# Mutating a minibinder against YsxB-like protein

The target was YsxB-like protein, or possibly one domain of it.

Target sequence: MIEATLTENTLDVKGHAGYDKPGKDIVCAAVSILIFTFCEVNKDRLEIETYNADEIAVRFEETVDTSYIKTGFSFMINEYPNNVKFSMSTE

Starting binder sequence: GISEEELRGLSPEELVEKGMETEDDMELVVLAAMLVARYLKKNEDDREKQKEMIKYVLKKIVELKDKGVAEVMRMILEDVLEKLNQ

Computed backbone of the complex, before any changes:
């Protein structure tokens, strides 16, 4: 299960989709596209706080546009409700 | 930005057409992720079709204005393609 949590200034993504074998997991691939492009596009206003095999957590300025992350993860939970969870907080 | 509701109703072919019309890099990124997630699932029993989709997305990301974003996507998608070839 991938568990993604978005706030005004943080994105925390934990776990693994478990859809297919490691390296062939299309759900993990799609989530990786969303996360790492978000990080690259916003790199001047974003810091990676945690990055390991099981988690990526980033902190960013409130001016960073998160609309595409919301749209992307909302799509993922509709397509893979058993493999991806997404929650938003006003923290 | 692209609404979740609008995207949910599109076929893979319509997602491709939408991606060809957009000038916004992040819209193209989201559409690419959706094409990967949905179209590979639709063709999970046909590795050659899955490879064709990845190659198609690789061609489309050349159109991204942000070359750093394009490089990140290329690295991810080429890894997927390599694994499909195993």

All structures and outcomes described here were computed, and none was measured in an experiment.

Candidate 1. I2L/E4P/D66Q produced looser predicted binding than the starting design. The first two mutations lay near the binder's N-terminus, where proline could disturb helix 1, and the third removed a charge from a loop. Neither design could be placed on the target with confidence, so no contacts explained the difference.

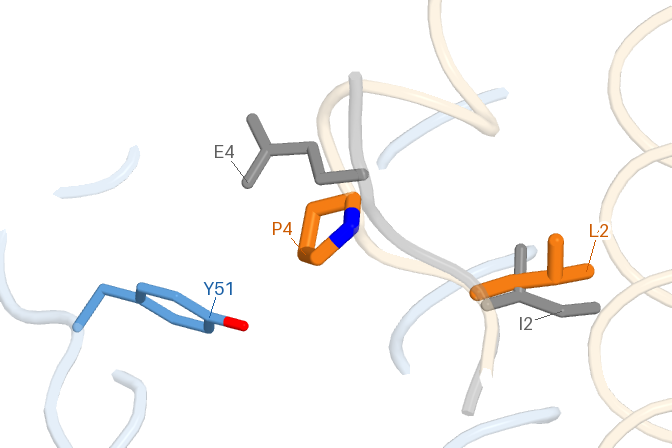
E4P and I2L near target Tyr51, with the old binder laid onto the new pose, old side chains in gray, new ones in orange and target residues in blue. In every panel, a dashed line is a polar contact in that particular model; the description keeps to bonds found in a majority of the models.

Candidate 2. S3G/K41V lost to the starting design in predicted binding. Glycine made the N-terminal loop more flexible, and valine removed a positive charge from helix 3. The pose remained uncertain, and neither mutation could be singled out.

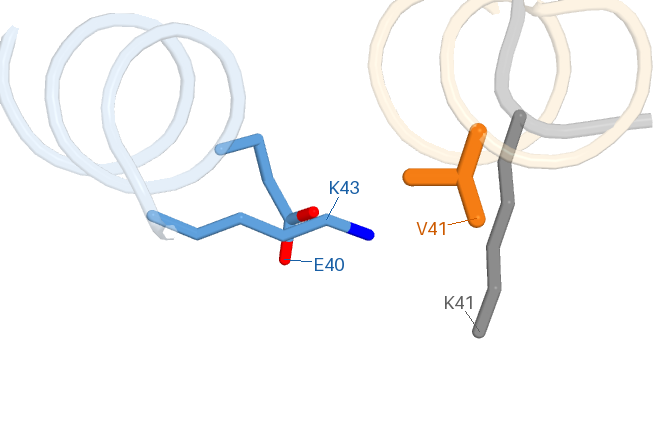
K41V near target Glu40 and Lys43, with the old binder laid onto the new pose.

Candidate 3. V69E seemed to hurt predicted binding. It replaced a small hydrophobic side chain in helix 5 with a charged one, which is generally costly to bury. Without a reliable pose that explanation was only a guess, and the starting design was kept.

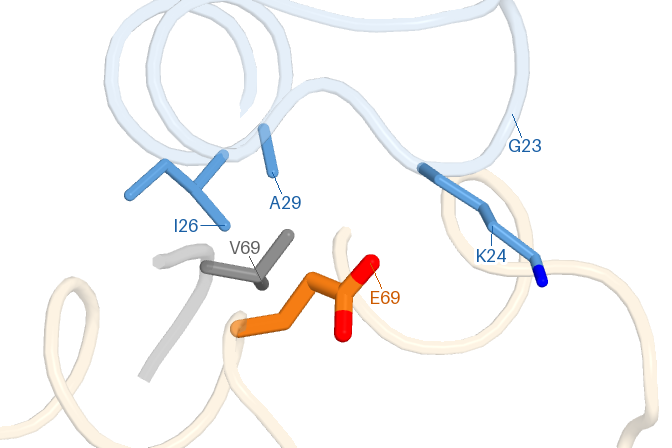
V69E near target Gly23, Lys24, Ile26 and Ala29, with the old binder laid onto the new pose.

Candidate 4. The K83M variant was predicted to bind the target more strongly. A confident pose emerged, with binder Met83, in helix 5, resting against Gly23 and Lys24 in a target loop. Methionine is about as long as lysine but uncharged, so it plausibly lay along the target lysine's hydrocarbon stem without being repelled. This became the best design so far.

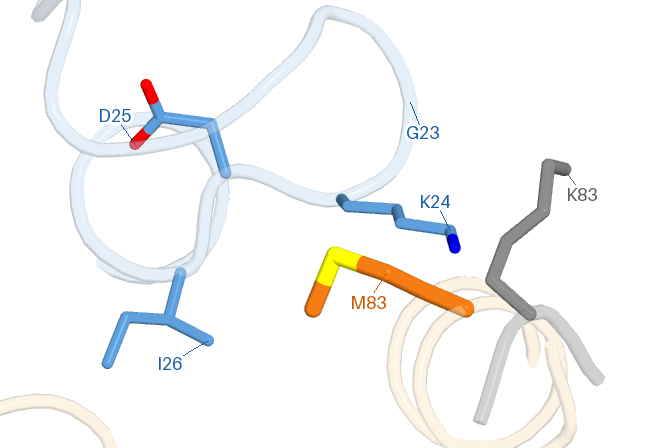
K83M beside target Gly23, Lys24, Asp25 and Ile26.

Candidate 5. With V30N, the interface was predicted to bind worse. Binder Val30, in helix 3, had leaned against target Tyr68. Asparagine kept that contact and added a hydrogen bond to the tyrosine's backbone. The new bond apparently did not repay the cost of taking a polar amide out of water and giving up a hydrophobic surface.

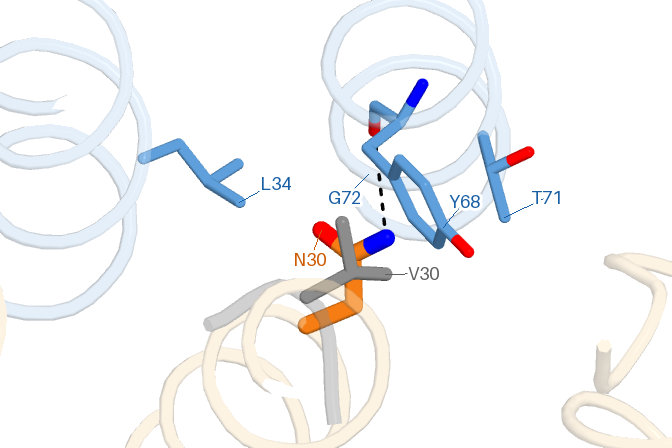
V30N among target Leu34, Tyr68, Thr71 and Gly72.

Candidate 6. E4M brought a loss of predicted affinity. Binder Glu4, in helix 1, had lain against target Thr71, Ser74 and Phe75 while hydrogen bonding to Asn78. With methionine, the binder no longer had a dependable pose. The same substitute that had helped at position 83 did harm here, probably because it could not replace the carboxylate's polar contact.

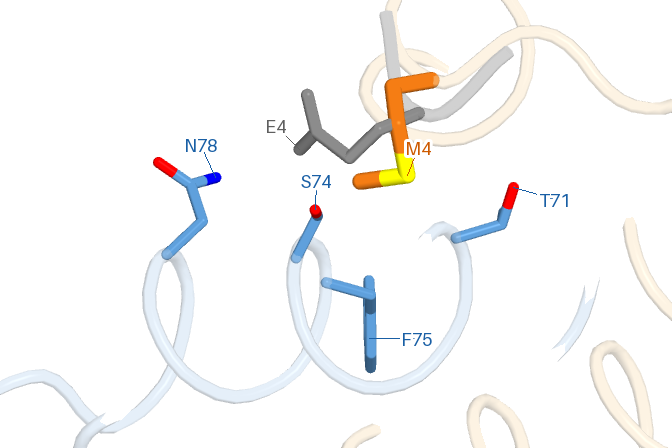
E4M beside target Thr71, Ser74, Phe75 and Asn78.

Candidate 7. R38H gave predicted binding about equal to that of the best design so far. Binder Arg38, in helix 3, had contacted target Phe75 and formed a salt bridge with Glu79, whereas the shorter histidine only grazed these two and Tyr80. The salt bridge may have contributed little, as exposed ion pairs often do. With no clear gain, arginine stayed.

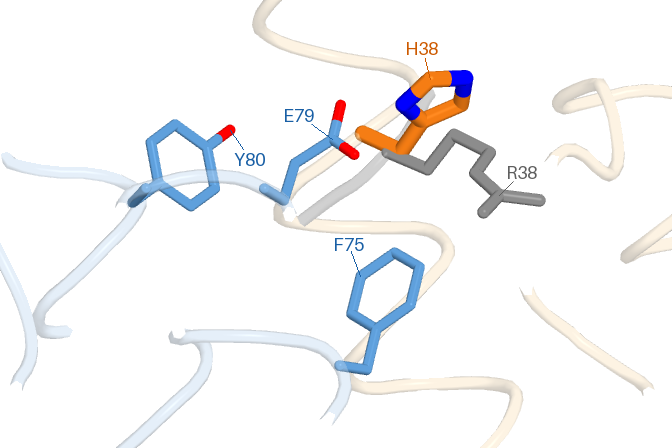
R38H near target Phe75, Glu79 and Tyr80.

Candidate 8. For M26Y/M83W/Q86D, the advantage in predicted binding went to the best design so far. Binder Met26, in helix 3, had touched target Val41 and Tyr68, and Met83 had met the target's Gly23 and Lys24. The terminal binder residue, Gln86, had no lasting contact. After mutation the pose became uncertain. Rigid aromatic rings may have fitted poorly where flexible methionines had sat, but the three effects could not be separated.

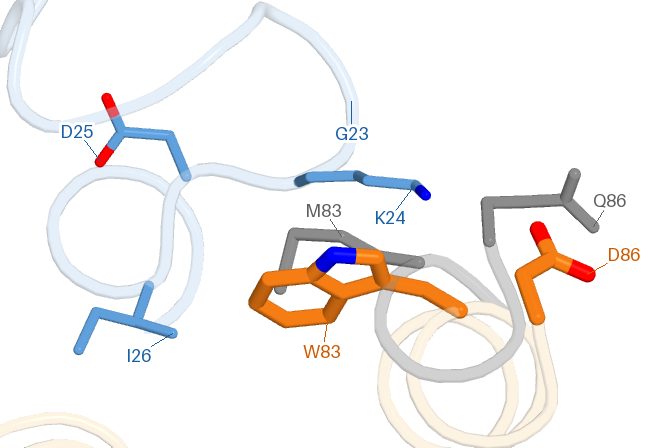
M83W and Q86D near target Gly23, Lys24, Asp25 and Ile26.

Candidate 9. E27M/M73P appeared to weaken predicted binding. Binder Glu27, in helix 3, had made no persistent contact, while Met73, in helix 5, had rested on target Thr37. The variant could not be placed confidently. Proline lacks the backbone NH needed within a helix, making it the likelier cause, although it was not tested alone.

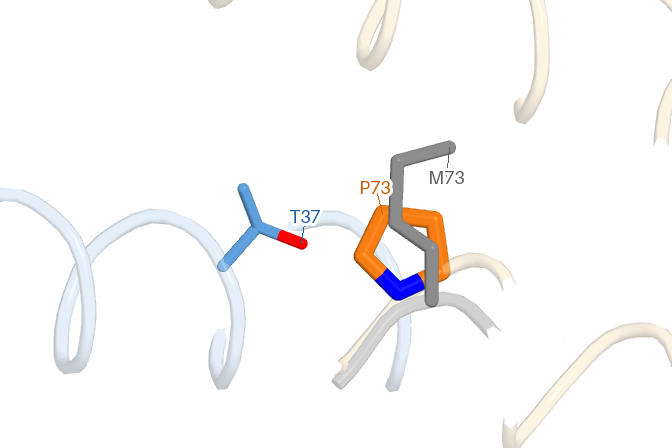
M73P beside target Thr37.

Candidate 10. All told, the M34V/L35I variant was predicted to bind far more strongly. Both mutations lay in helix 3. Binder residue 34 touched target Phe75 as either methionine or valine, and residue 35 had no regular target contact in either form. The unchanged partners did not account for so large a gain. A compact valine may have let the helix sit more snugly, or isoleucine may have improved the binder's own packing. Both were carried forward.

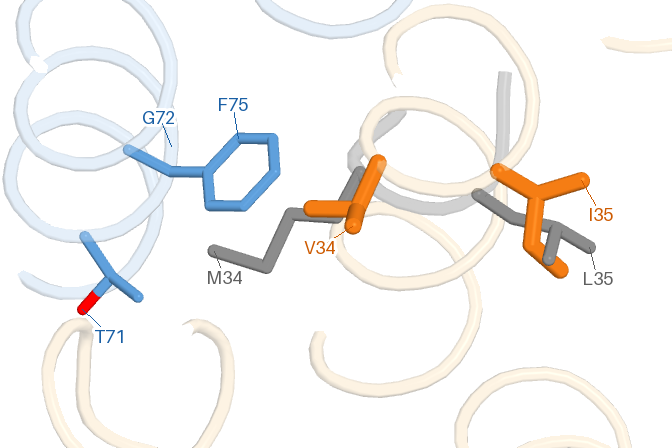
M34V and L35I near target Thr71, Gly72 and Phe75.

Candidate 11. With Y56M, the modelled interface bound better. Neither side chain at this helix 4 position made steady contact with the target, but binder Ala33 now reached target Ala30. Replacing the bulky ring perhaps let the binder's helices settle differently, bringing helix 3 closer. Met56 joined the best design so far.

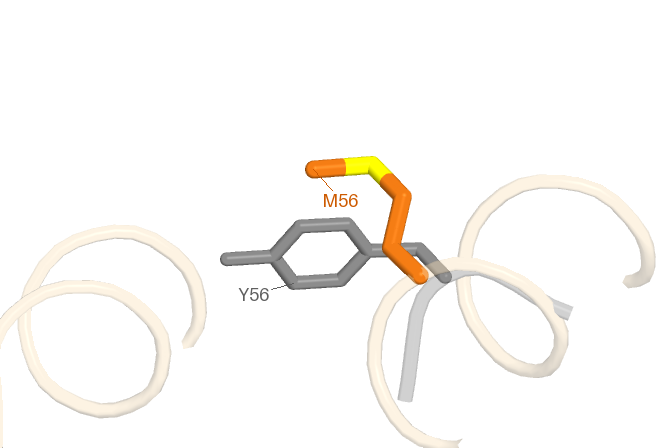
Y56M, with no target residue close enough to be drawn.

Candidate 12. V30N, tried on this newer background, lowered predicted affinity. Binder Asn30 still touched target Tyr68, this time without the hydrogen bond. Binder Val36 gained contacts with target Ala29 and Ile33, while binder Ala33 lost its contact with target Ala30. The repeated loss suggested that the spot beside the tyrosine preferred a nonpolar side chain.

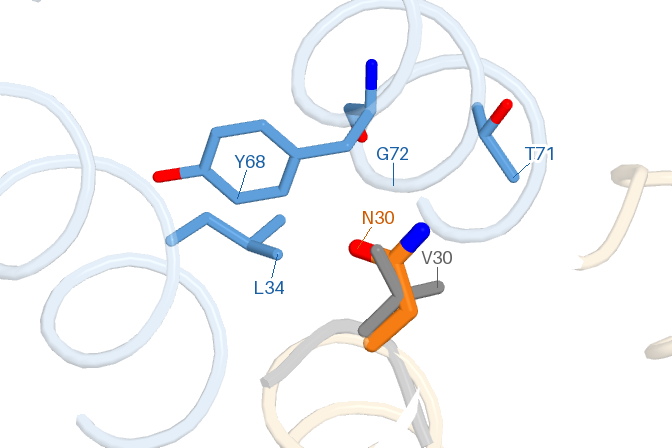
V30N on the newer background, among target Leu34, Tyr68, Thr71 and Gly72.

Candidate 13. M26L produced essentially equivalent predicted binding. Leucine kept the contact with target Tyr68 but no longer reached target Val41, and a backbone hydrogen bond appeared between binder Ile2 and target Thr71. These changes may have offset each other, or both may have been minor. Either aliphatic side chain seemed acceptable, and methionine was retained.

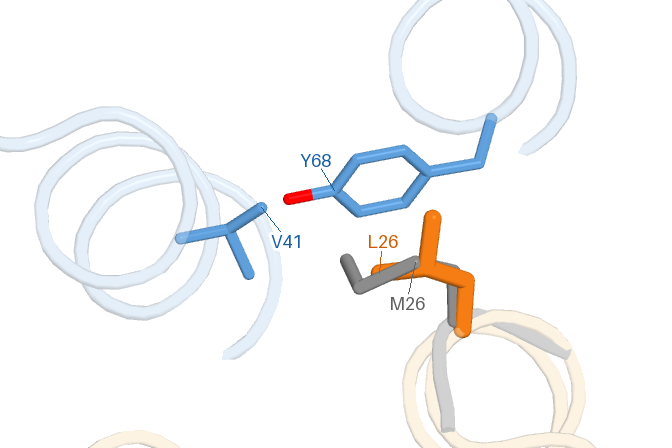
M26L beside target Val41 and Tyr68.

Candidate 14. S11T and the best design so far were roughly tied in predicted binding. This binder loop position had no sustained contact with the target before or after. Adding a methyl group while keeping the hydroxyl was a modest change away from the interface, and it was not adopted.

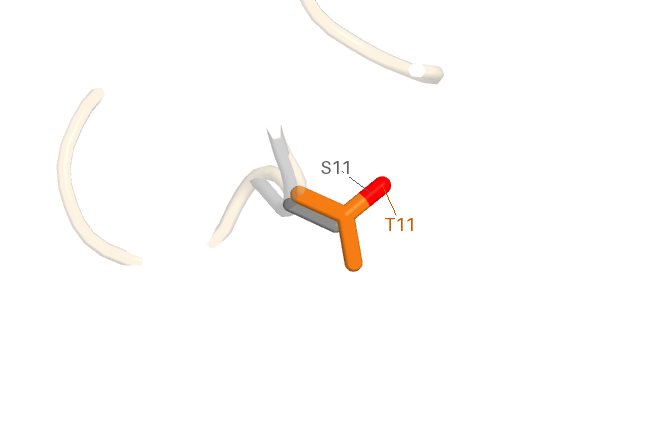
S11T, with no target residue near enough to be shown.

Candidate 15. L10M/I76L/L84I seemed to help predicted binding. Only binder residue 76, in helix 5, consistently touched the target, meeting Ser32, Ile33 and Phe36 both before and after. Residue 10 lay in a loop and residue 84 later in helix 5. Elsewhere, binder Val36 gained a contact with target Ala29 and binder Met73 with target Ile33, although binder Arg47 drew near the like-charged target Lys24. The added hydrophobic contacts may have outweighed that repulsion. No single mutation could be credited, and all three were kept.

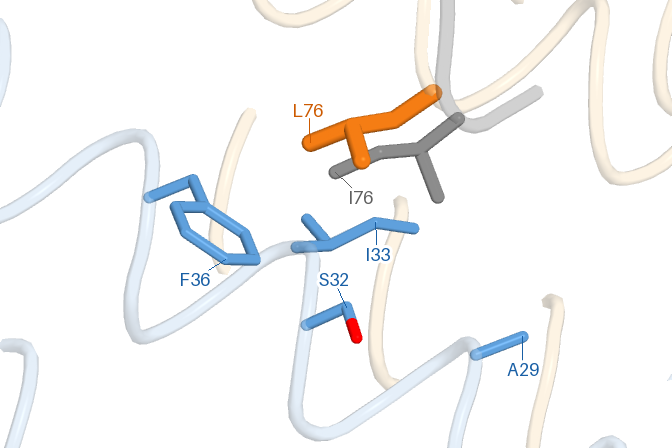
I76L among target Ala29, Ser32, Ile33 and Phe36.

Candidate 16. The V34L/R74K/L76I variant was expected to bind more weakly. Binder Leu34 still met target Phe75, the restored Ile76 kept the same partners, and residue 74, in helix 5, still lacked a stable contact. Binder Val36 lost target Ala29, while binder Glu4 and Arg8 gained contacts with target Thr71 and Asn78, respectively. The result fitted a preference for valine at 34 or leucine at 76, but established neither.

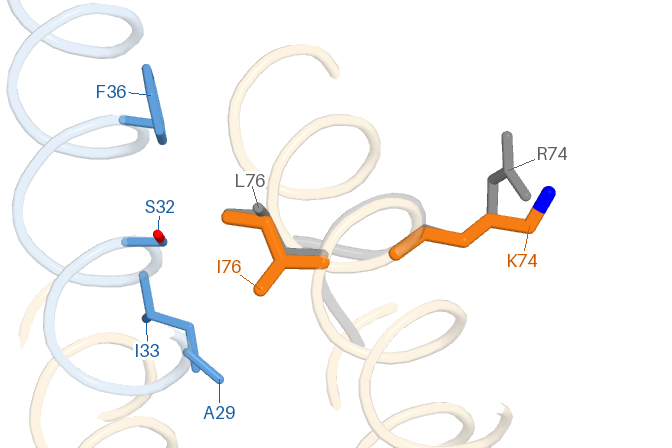
L76I and R74K, with target Ala29, Ser32, Ile33 and Phe36.

Candidate 17. With D24N/E27D/K41E, the interface was predicted to bind far worse. Binder residues 24, in a loop, and 27 had no steady hold on the target in either design. Binder Lys41 had only brushed target Tyr19, Ile26 and Tyr80. Glutamate lay against target Ile26 and brought a negative charge close to target Glu79, a plausible but unisolated cause of the loss. Binder Val36 and Gln86 gained contacts with target Ile33 and Lys24, respectively, and binder Arg47 moved away from that lysine, but these changes did not compensate.

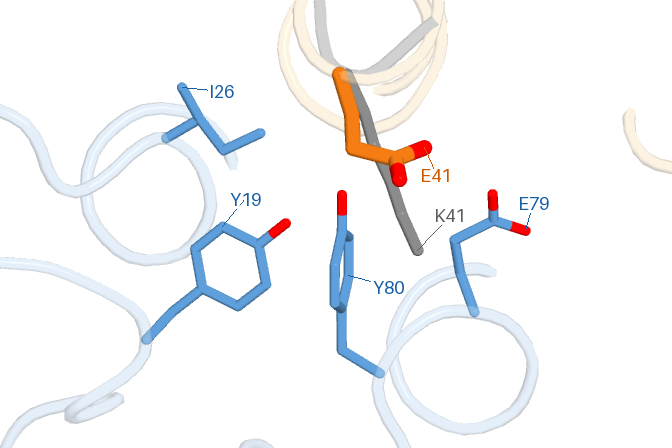
K41E among target Tyr19, Ile26, Glu79 and Tyr80.

Candidate 18. M53A gave a gain in predicted affinity. Neither side chain at this helix 4 position engaged the target consistently, and the one contact change was a loss, between binder Met73 and target Ile33. The contacts therefore did not explain the gain. Alanine favors helices and might have eased crowding within the binder. The mutation was kept.

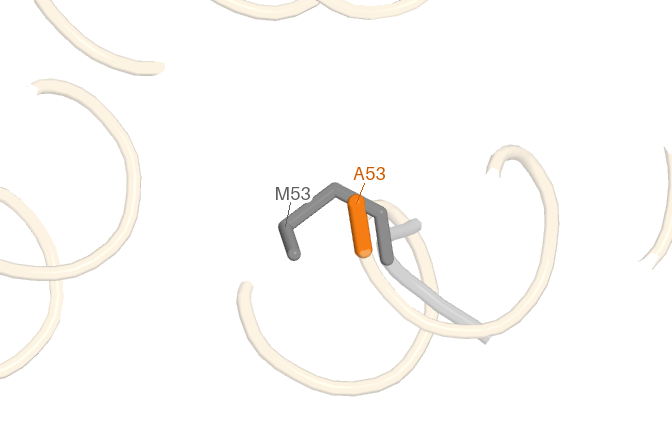
M53A, with no target residue close enough to appear.

Candidate 18 was the best design overall, carrying L10M/M34V/L35I/M53A/Y56M/I76L/K83M/L84I. It had a confident modelled interface and was predicted to bind far better than the starting design.

Final binder sequence: GISEEELRGMSPEELVEKGMETEDDMELVVLAAVIVARYLKKNEDDREKQKEAIKMVLKKIVELKDKGVAEVMRMLLEDVLEMINQ

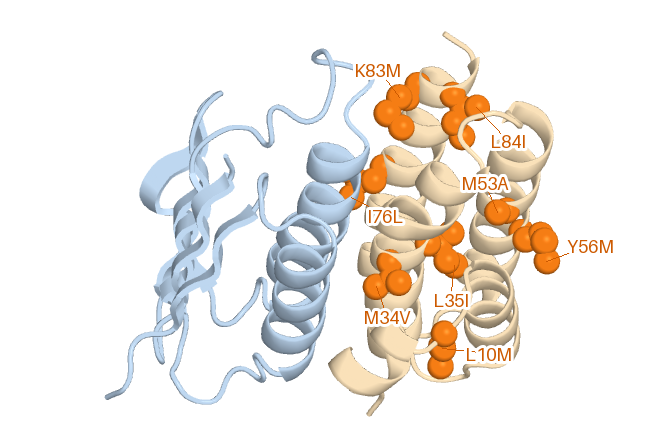
The final complex, with the target in pale blue, the binder in pale orange and the side chains that differ from the start as orange spheres.

For this target, the predictions favored a mostly nonpolar face built from binder helices 3 and 5. Along helix 3, that meant methionine or leucine at 26 and valine at 30 against target Tyr68, and Val34 against target Phe75. The small binder residues Val29, Ala33 and Val36 lay along the target helix running from Ile26 to Thr37, while binder Ala37 touched target Met76 and made a backbone hydrogen bond with Tyr80. In helix 5, Val69, Val72, Met73 and Leu76 covered the target's surface from Ser32 to Val41, and uncharged Met83 met the target's Gly23, Lys24 and Ile26. Many of these positions were never varied alone, so their roles rested largely on the modelled structure.

Around that face, the predictions favored Glu4, hydrogen bonded to target Asn78, with binder Leu7 nearby on target Phe75. Binder Lys41 ended up hydrogen bonded to target Tyr19, whereas the salt bridge from binder Arg38 to target Glu79 appeared dispensable. Smaller side chains at binder positions 53 and 56 also helped, despite lying off the interface.

The predictions argued against asparagine at binder position 30, methionine at 4, lysine at 83 and, without a reliable pose, glutamate at 69. More tentatively, since these came in combinations, they disfavored aromatic rings at 26 and 83, proline within helix 5, and a negative charge at 41 near target Glu79.